The starting design was a 113-residue nanobody set against the β-strands of its target, a DUF930 domain-containing protein from Hyphomicrobiales. All structures and outcomes described here were computed, and none was measured in an experiment.

Target sequence: MIALSLLAPSLVPRSFADDARTRASLQRLDLQMRLEQVCDLEAMERIGHETSLYRPDRAKSDVISHPKHLGDILSASGAAFRSGGRWYALSFICKASADHLKVLTFDYRIGDVIPEAKWTDYGLWR

Starting nanobody: QVQLQESGGGLVQPGGSLRLSCAASGTNAVLFSTGWYRQAPGKERELVASIDAFGSTKYAESVEGRFTISRDNVKNTLYLQMNSLKPEDTAMYYCRDRILDSWGQGTQVTVSS

Modelled complex:
Amino acid sequence: MIALSLLAPSLVPRSFADDARTRASLQRLDLQMRLEQVCDLEAMERIGHETSLYRPDRAKSDVISHPKHLGDILSASGAAFRSGGRWYALSFICKASADHLKVLTFDYRIGDVIPEAKWTDYGLWR
Amino acid sequence: QVQLQESGGGLVQPGGSLRLSCAASGTNAVLFSTGWYRQAPGKERELVASIDAFGSTKYAESVEGRFTISRDNVKNTLYLQMNSLKPEDTAMYYCRDRILDSWGQGTQVTVSS
């Protein structure tokens, strides 16, 4: 007896179309910029999924200090993310596939809120 | 491209101490999320201790309180201080970096009276 697999029509509200749009957007970037962008997207997804306190709507790897590119690895000790109108310091290590379209490993640590007095110097906004 | 090399193993009496080292070398030799694993004869390789890129450590229950993992980010070297050694600690010890997906060749630790 074949089980009909019509049971999960809404498991992925973000359809394959949304994933394809994201992939197409990433593919328009050079590999170095693509690595930063794919890692920033992963930071927002992981923090939003793994914490109850934060709902990130922006992430940037190049804020407090420049990230280090080591092939397919992005080491960002001076990153930041925005949640609830505030920016928070963020450190992460992100390894992507060779085409920089998929994150393979992602480790992070959330730091302190970034004082508004520092936002202009860091290129941050409300 | 990053090579890991363990050292510091040897023969030691029960209750003794050893300090293992794992040196990273090669292009962009930086340690990120590293750990010590061990494999005794006839057993599967098991995690002994780990230290993530941000300094957070974890230990297997069987070694907690006796072993200390540390990392020197200037020398790109991982250490395992092993105190109060027991015959059960006899194994080949390997280092690994999970981000680099790189293993060392191993160093033997033998605890025997």

Residues are numbered sequentially along each chain, without an antibody numbering scheme. All three binding loops reached the target. In CDR1, F32 lay against target L70, I73 and I93, and S33 hydrogen-bonded to target D107. In CDR2, A53 touched target I93, while F54 covered target S91, F92, D107, Y108 and R109. In CDR3, R98 formed a salt bridge with target D107, and I99 rested on target I73 and I93.

## Variant 1: F54A

Substituting alanine for F54 in CDR2 made the design rank far worse than the start. The phenylalanine had spanned two target strands and made a backbone hydrogen bond to target R109. With alanine, the nanobody could not be placed reliably, probably because a methyl group replaces so little of the ring's surface.

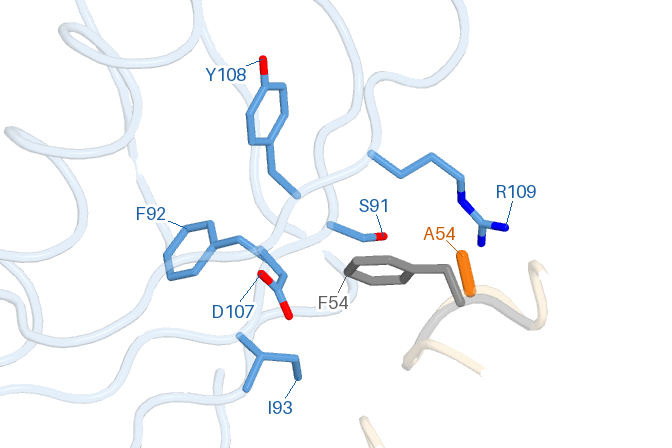
F54A laid onto the earlier design's pose, with the old side chain in gray, the new one in orange and target S91, F92, I93, D107, Y108 and R109 in blue. The close-ups each come from a single predicted structure, whose polar contacts are dashed; the text counts only contacts that most of the models share.

## Variant 2: S33R

S33R, in CDR1, also ranked far worse. The small serine had hydrogen-bonded to target D107, whereas the arginine variant had no dependable pose. Arginine can pair well with aspartate, but its long side chain may not have fitted here.

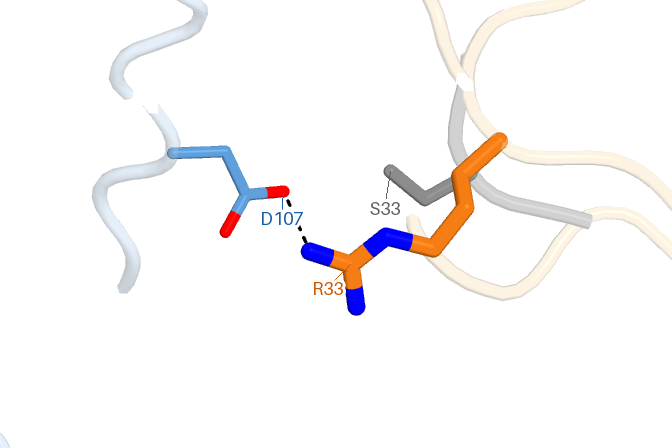
S33R beside target D107.

## Variant 3: F32S/F54R/R98P

With F32S/F54R/R98P, one substitution in each loop, the modelled interaction became far weaker. The variant gave up two aromatic rings and the arginine that paired with target D107, and no trustworthy pose emerged. The damage could not be divided among the three substitutions.

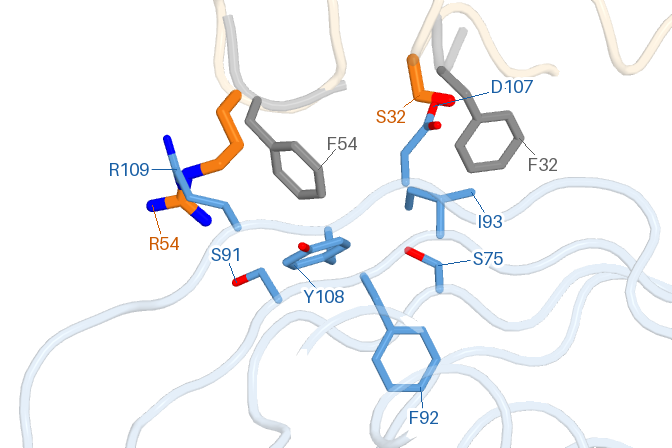
F54R and F32S laid onto the earlier design's pose, with target S75, S91, F92, I93, D107, Y108 and R109.

## Variant 4: N28E

The CDR1 substitution N28E left the ranking about the same. Asparagine had only grazed target L70, and glutamate did likewise, which suggests that the new charge had little to interact with. The starting design remained the best so far.

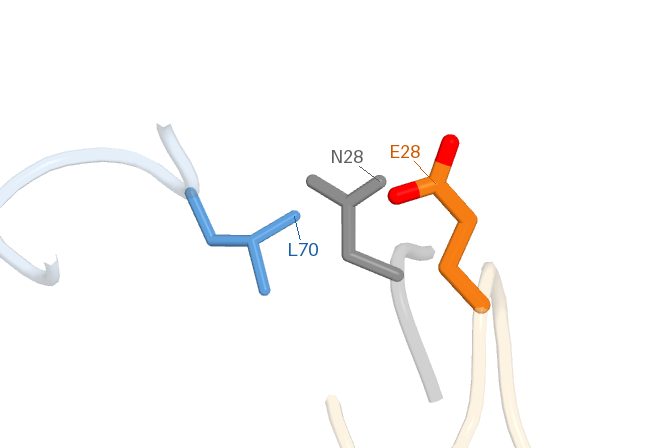
N28E near target L70.

## Variant 5: F54V

F54V ranked far worse than the starting design. The ring's broad contact with the target strands gave way to an uncertain pose, as it had with alanine. Valine is hydrophobic but short and branched, so hydrophobicity alone was apparently not enough at this position.

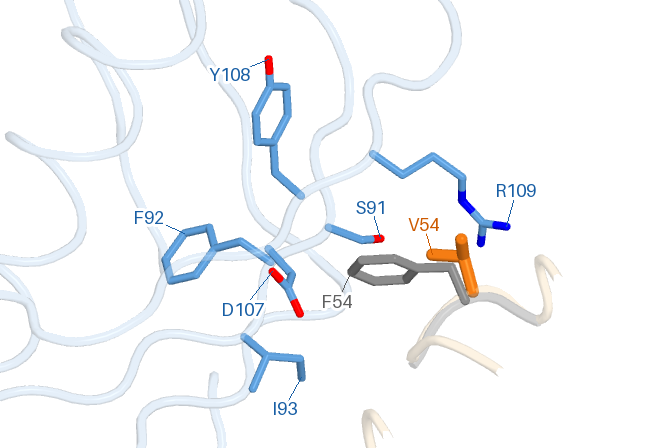
F54V laid onto the earlier design's pose, among target S91, F92, I93, D107, Y108 and R109.

## Variant 6: I99D

In CDR3, I99D greatly weakened the modelled interaction. Isoleucine had sat on target I73 and I93, with a backbone hydrogen bond to target K95, and the aspartate variant found no convincing placement. A likely reason is the cost of stripping water from a charged group to press it against hydrophobic side chains.

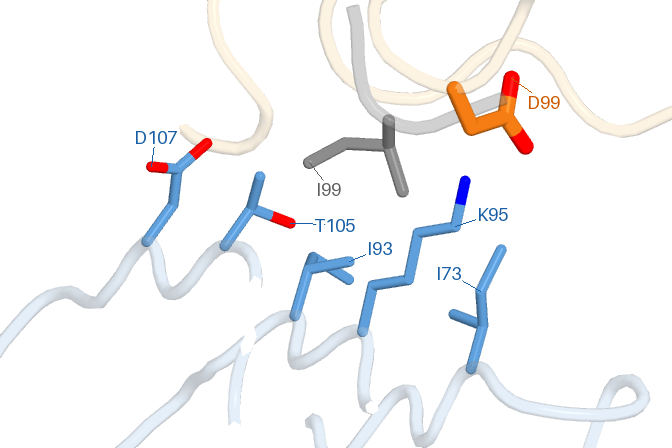
I99D laid onto the earlier design's pose, with target I73, I93, K95, T105 and D107.

## Variant 7: L100I

L100I, one position further along CDR3, ranked better and became the best design so far. Leucine had brushed target I73 and K95, while isoleucine brushed only K95. The hydrogen bond from binder S33 to target D107 also disappeared. These contacts do not explain the improvement.

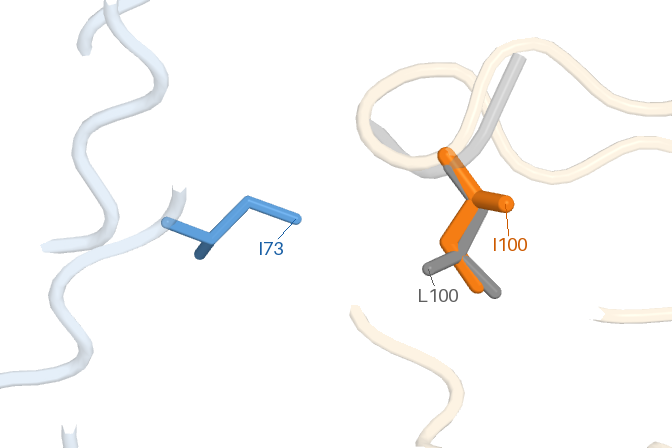
L100I near target I73.

## Variant 8: D52E/R98H/D101E

Added to the L100I design, D52E/R98H/D101E ranked worse and was dropped. In CDR3, H98 lost the arginine's salt bridge to target D107. In CDR2, D52 had made no lasting contact, but the longer E52 brought its negative charge close to that same target aspartate.

Binder E101 did turn a glancing contact with target K95 into a salt bridge. Elsewhere, some packing was gained and some lost, and binder F54 lost its backbone hydrogen bond to target R109. The poorer charge match around target D107 plausibly outweighed the gains, although no substitution was tested alone.

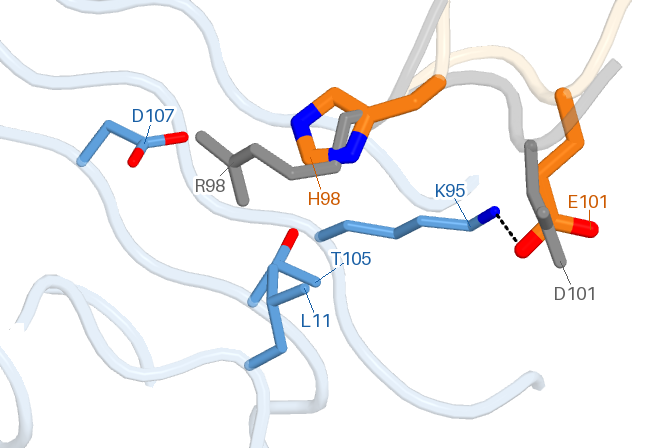
R98H and D101E with target L11, K95, T105 and D107.

## Variant 9: I99Y

With I99Y, the modelled interaction got stronger than in the L100I design. Tyrosine kept the contacts with target I73 and I93 and the backbone hydrogen bond to K95, then extended the packing across target C94, K95, T105 and D107. It also hydrogen-bonded to the target backbone at I93 and D107, and to the D107 side chain. A ring tipped with a hydroxyl seems well suited to this mix of hydrophobic and polar groups.

Elsewhere, binder F32 reached target S75, binder R98 met target T105, and binder D101 formed a salt bridge with target K95. Binder A53 loosened from target I93, and binder F54 lost its backbone hydrogen bond. The best design so far now carried I99Y/L100I.

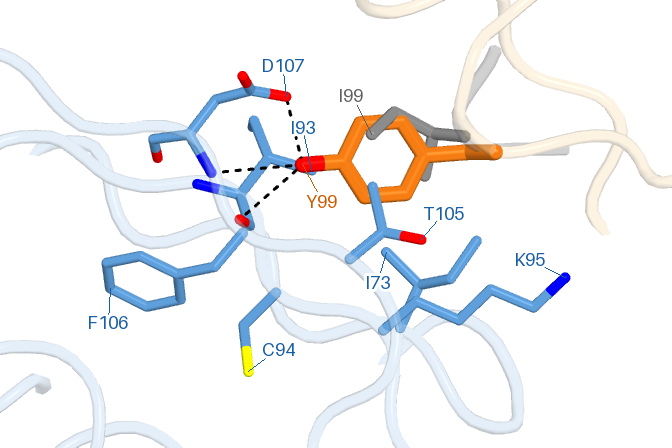
I99Y among target I73, I93, C94, K95, T105, F106 and D107.

## Variant 10: F32W

F32W ranked about level with the best design so far. Tryptophan lay on the same target residues as phenylalanine: L70, I73, S75 and I93. The site appeared to accept the larger ring without rewarding it, and the variant was not adopted.

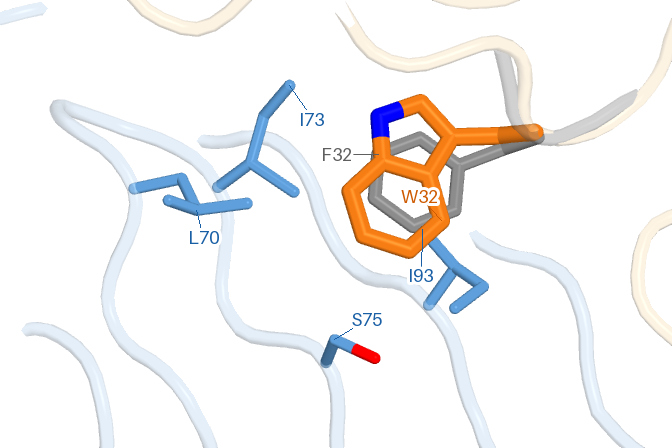
F32W against target L70, I73, S75 and I93.

## Variant 11: F32W/A53P/F54W

The combination F32W/A53P/F54W ranked better than the I99Y/L100I design. W32 kept the phenylalanine's contacts, and P53 settled against target I93, which alanine had only skimmed. W54 held on to target S91, D107, Y108 and R109 and added F92.

Since F32W alone had made little difference, the gain probably involved fuller packing by CDR2, but the proline and the tryptophan there cannot be credited separately. All three substitutions joined I99Y/L100I in the best design so far.

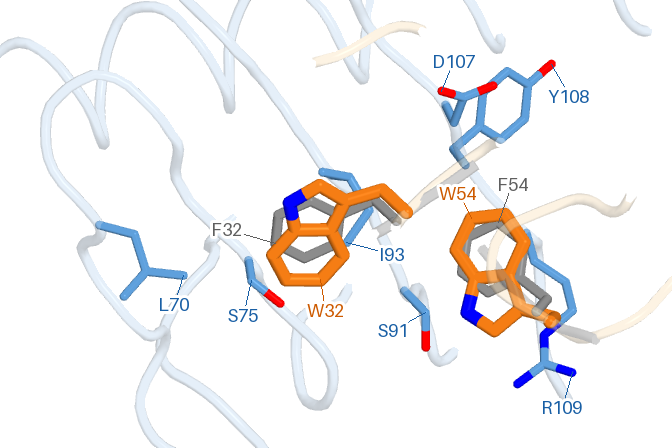
F54W and F32W with target L70, S75, S91, I93, D107, Y108 and R109.

## Variant 12: R98L

Against this new best, R98L ranked far worse. Arginine had leaned on target T105 and paired with target D107, while leucine kept only a faint contact with T105. The whole pose shifted, and binder N28 lost the packing it had by then acquired on target L70. The salt bridge may have helped to hold the nanobody in position.

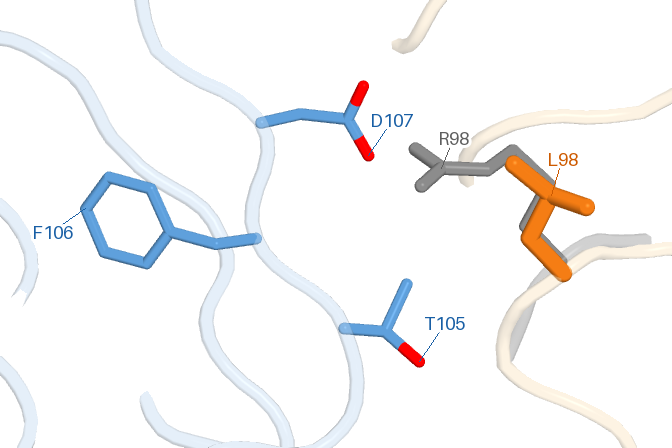
R98L beside target T105, F106 and D107.

## Variant 13: W54Y/R98N/Y99L

W54Y/R98N/Y99L made the modelled interaction far weaker, and no reliable pose remained. The variant had a smaller ring at binder position 54, no positive charge at 98 for target D107, and no hydroxyl at 99 to bond with the target strands. Any of these losses could have contributed.

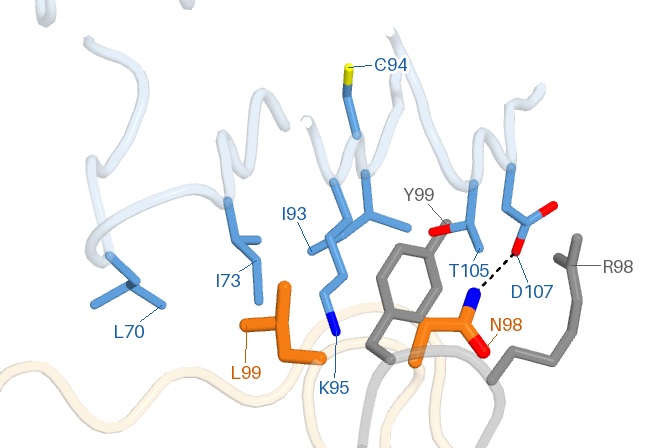
Y99L and R98N with target L70, I73, I93, C94, K95, T105 and D107.

## Variant 14: W32M

In CDR1, W32M ranked worse than the best design so far. Methionine still touched target I73 and I93 but lost the tryptophan's contacts with target L70 and S75. Both aromatic residues had covered the whole patch, suggesting that a broad ring suits it better than a slim, flexible chain.

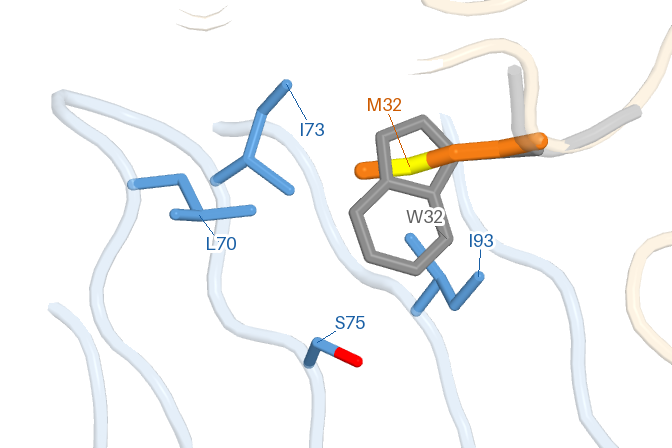
W32M against target L70, I73, S75 and I93.

## Variant 15: Y99P

Y99P produced a far weaker modelled interaction. Of the tyrosine's contacts, proline retained only the packing on target I73 and the backbone hydrogen bond to target K95. Binder R98 also came away from target T105, and binder D101 lost its salt bridge to target K95. Binder S33 regained its hydrogen bond to target D107, apparently too little to compensate.

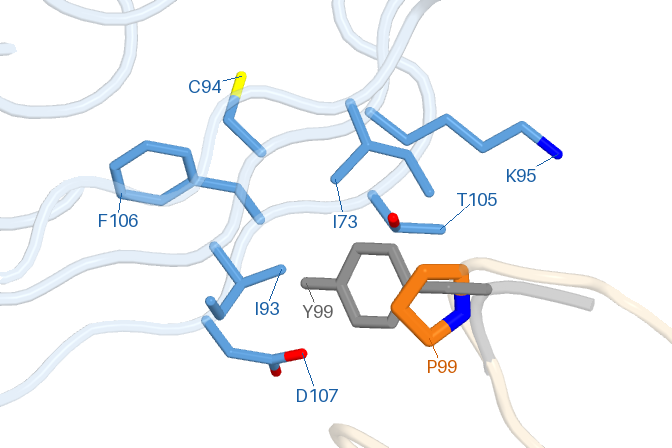
Y99P among target I73, I93, C94, K95, T105, F106 and D107.

## Variant 16: N28F/W54F/Y99I

N28F/W54F/Y99I, which returned two positions to their starting residues, ranked far worse than the best design so far. F28 touched target L70 as asparagine had, and F54 kept the tryptophan's partners while recovering a backbone hydrogen bond to target R109. Binder P53 gained a contact with target D107.

I99, however, held only target I73 and the backbone hydrogen bond to K95. Binder R98 again lost target T105, and binder D101 lost its salt bridge. The contacts point toward Y99I as the main cost, though this variant did not isolate it.

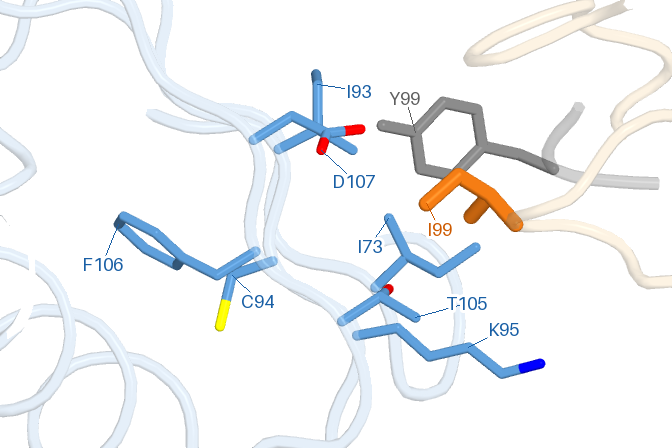
Y99I with target I73, I93, C94, K95, T105, F106 and D107.

## Variant 17: N28T/V30P/Y99F

With N28T/V30P/Y99F, the design ranked far worse. In CDR1, N28 had rested on target L70 and V30 had grazed it, but neither replacement made a consistent contact. F99 kept most of the tyrosine's packing, yet lost target I73 and every hydrogen bond of the hydroxyl.

Binder W32 also lost target S75 and binder D101 its salt bridge, while binder S33 regained its bond to target D107. The result fits an important role for the hydroxyl, but the CDR1 substitutions may share responsibility.

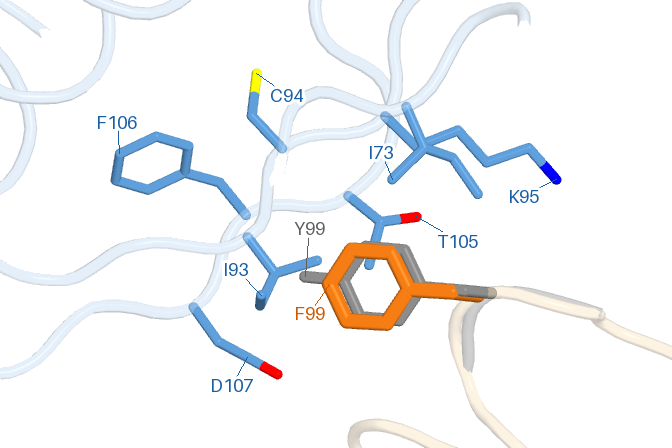
Y99F among target I73, I93, C94, K95, T105, F106 and D107.

## Variant 18: W54E

W54E sharply weakened the modelled interaction. Tryptophan had spread over target S91, F92, D107, Y108 and R109, and with glutamate the nanobody had no dependable placement. As with alanine and valine, the missing ring was a likely cause. A negative charge near target D107 may have added to the cost, despite the nearby target R109.

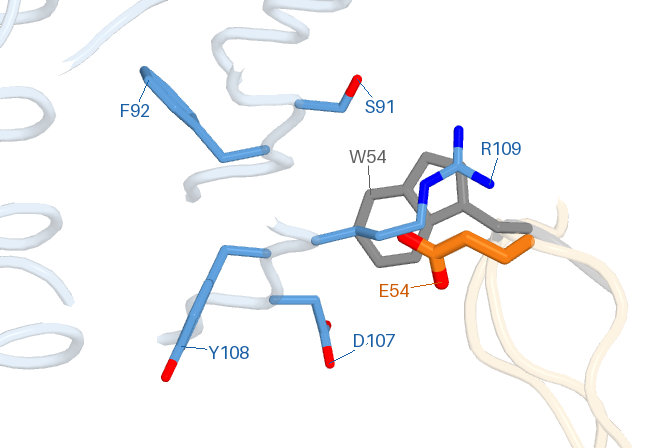
W54E laid onto the earlier design's pose, with target S91, F92, D107, Y108 and R109.

## Variant 19: R98T

R98T ranked worse than the best design so far. Threonine lost the salt bridge to target D107 and only brushed target T105. Leucine had lost the same contacts at greater cost, so a small polar residue may be easier to accommodate here, although neither matched arginine.

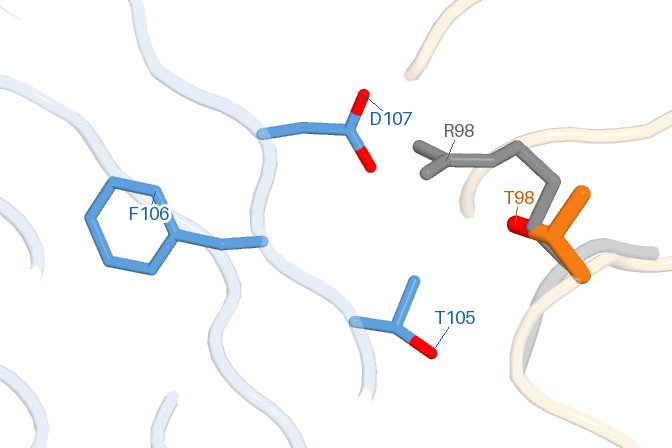
R98T beside target T105, F106 and D107.

## The final design

The best design overall was variant 11, carrying F32W/A53P/F54W/I99Y/L100I. It ranked far better than the start, and its interface was predicted with confidence.

Final nanobody: QVQLQESGGGLVQPGGSLRLSCAASGTNAVLWSTGWYRQAPGKERELVASIDPWGSTKYAESVEGRFTISRDNVKNTLYLQMNSLKPEDTAMYYCRDRYIDSWGQGTQVTVSS

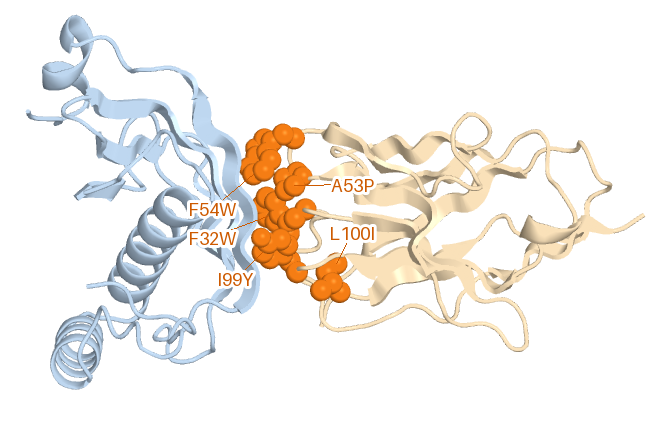
The whole final complex, with the target in pale blue, the nanobody in pale orange and the side chains that differ from the start as orange spheres.

## What this target wants from a binder

The predictions favor three aromatic side chains laid across the target's strands. At binder position 99 they favor tyrosine, which packed from target I73 and I93 across to T105 and D107 while hydrogen-bonding to the strands. At position 54 they favor a large ring, tryptophan or phenylalanine, over target S91, F92 and D107 to R109. At position 32, either of those rings covered target L70, I73, S75 and I93 about equally well.

Alongside the rings, the predictions favor arginine at binder position 98 to pair with target D107. Supporting contacts came from binder D101 with target K95, binder P53 with target I93, and binder N28 with target L70. Isoleucine ranked above leucine at binder position 100, for reasons the contacts did not reveal.

The predictions argue against small or acidic residues at binder position 54, methionine at 32, arginine at 33, aspartate or proline at 99, and removing the positive charge at 98. Less directly, they also warn against giving up the hydroxyl of binder Y99 or bringing another negative charge close to target D107.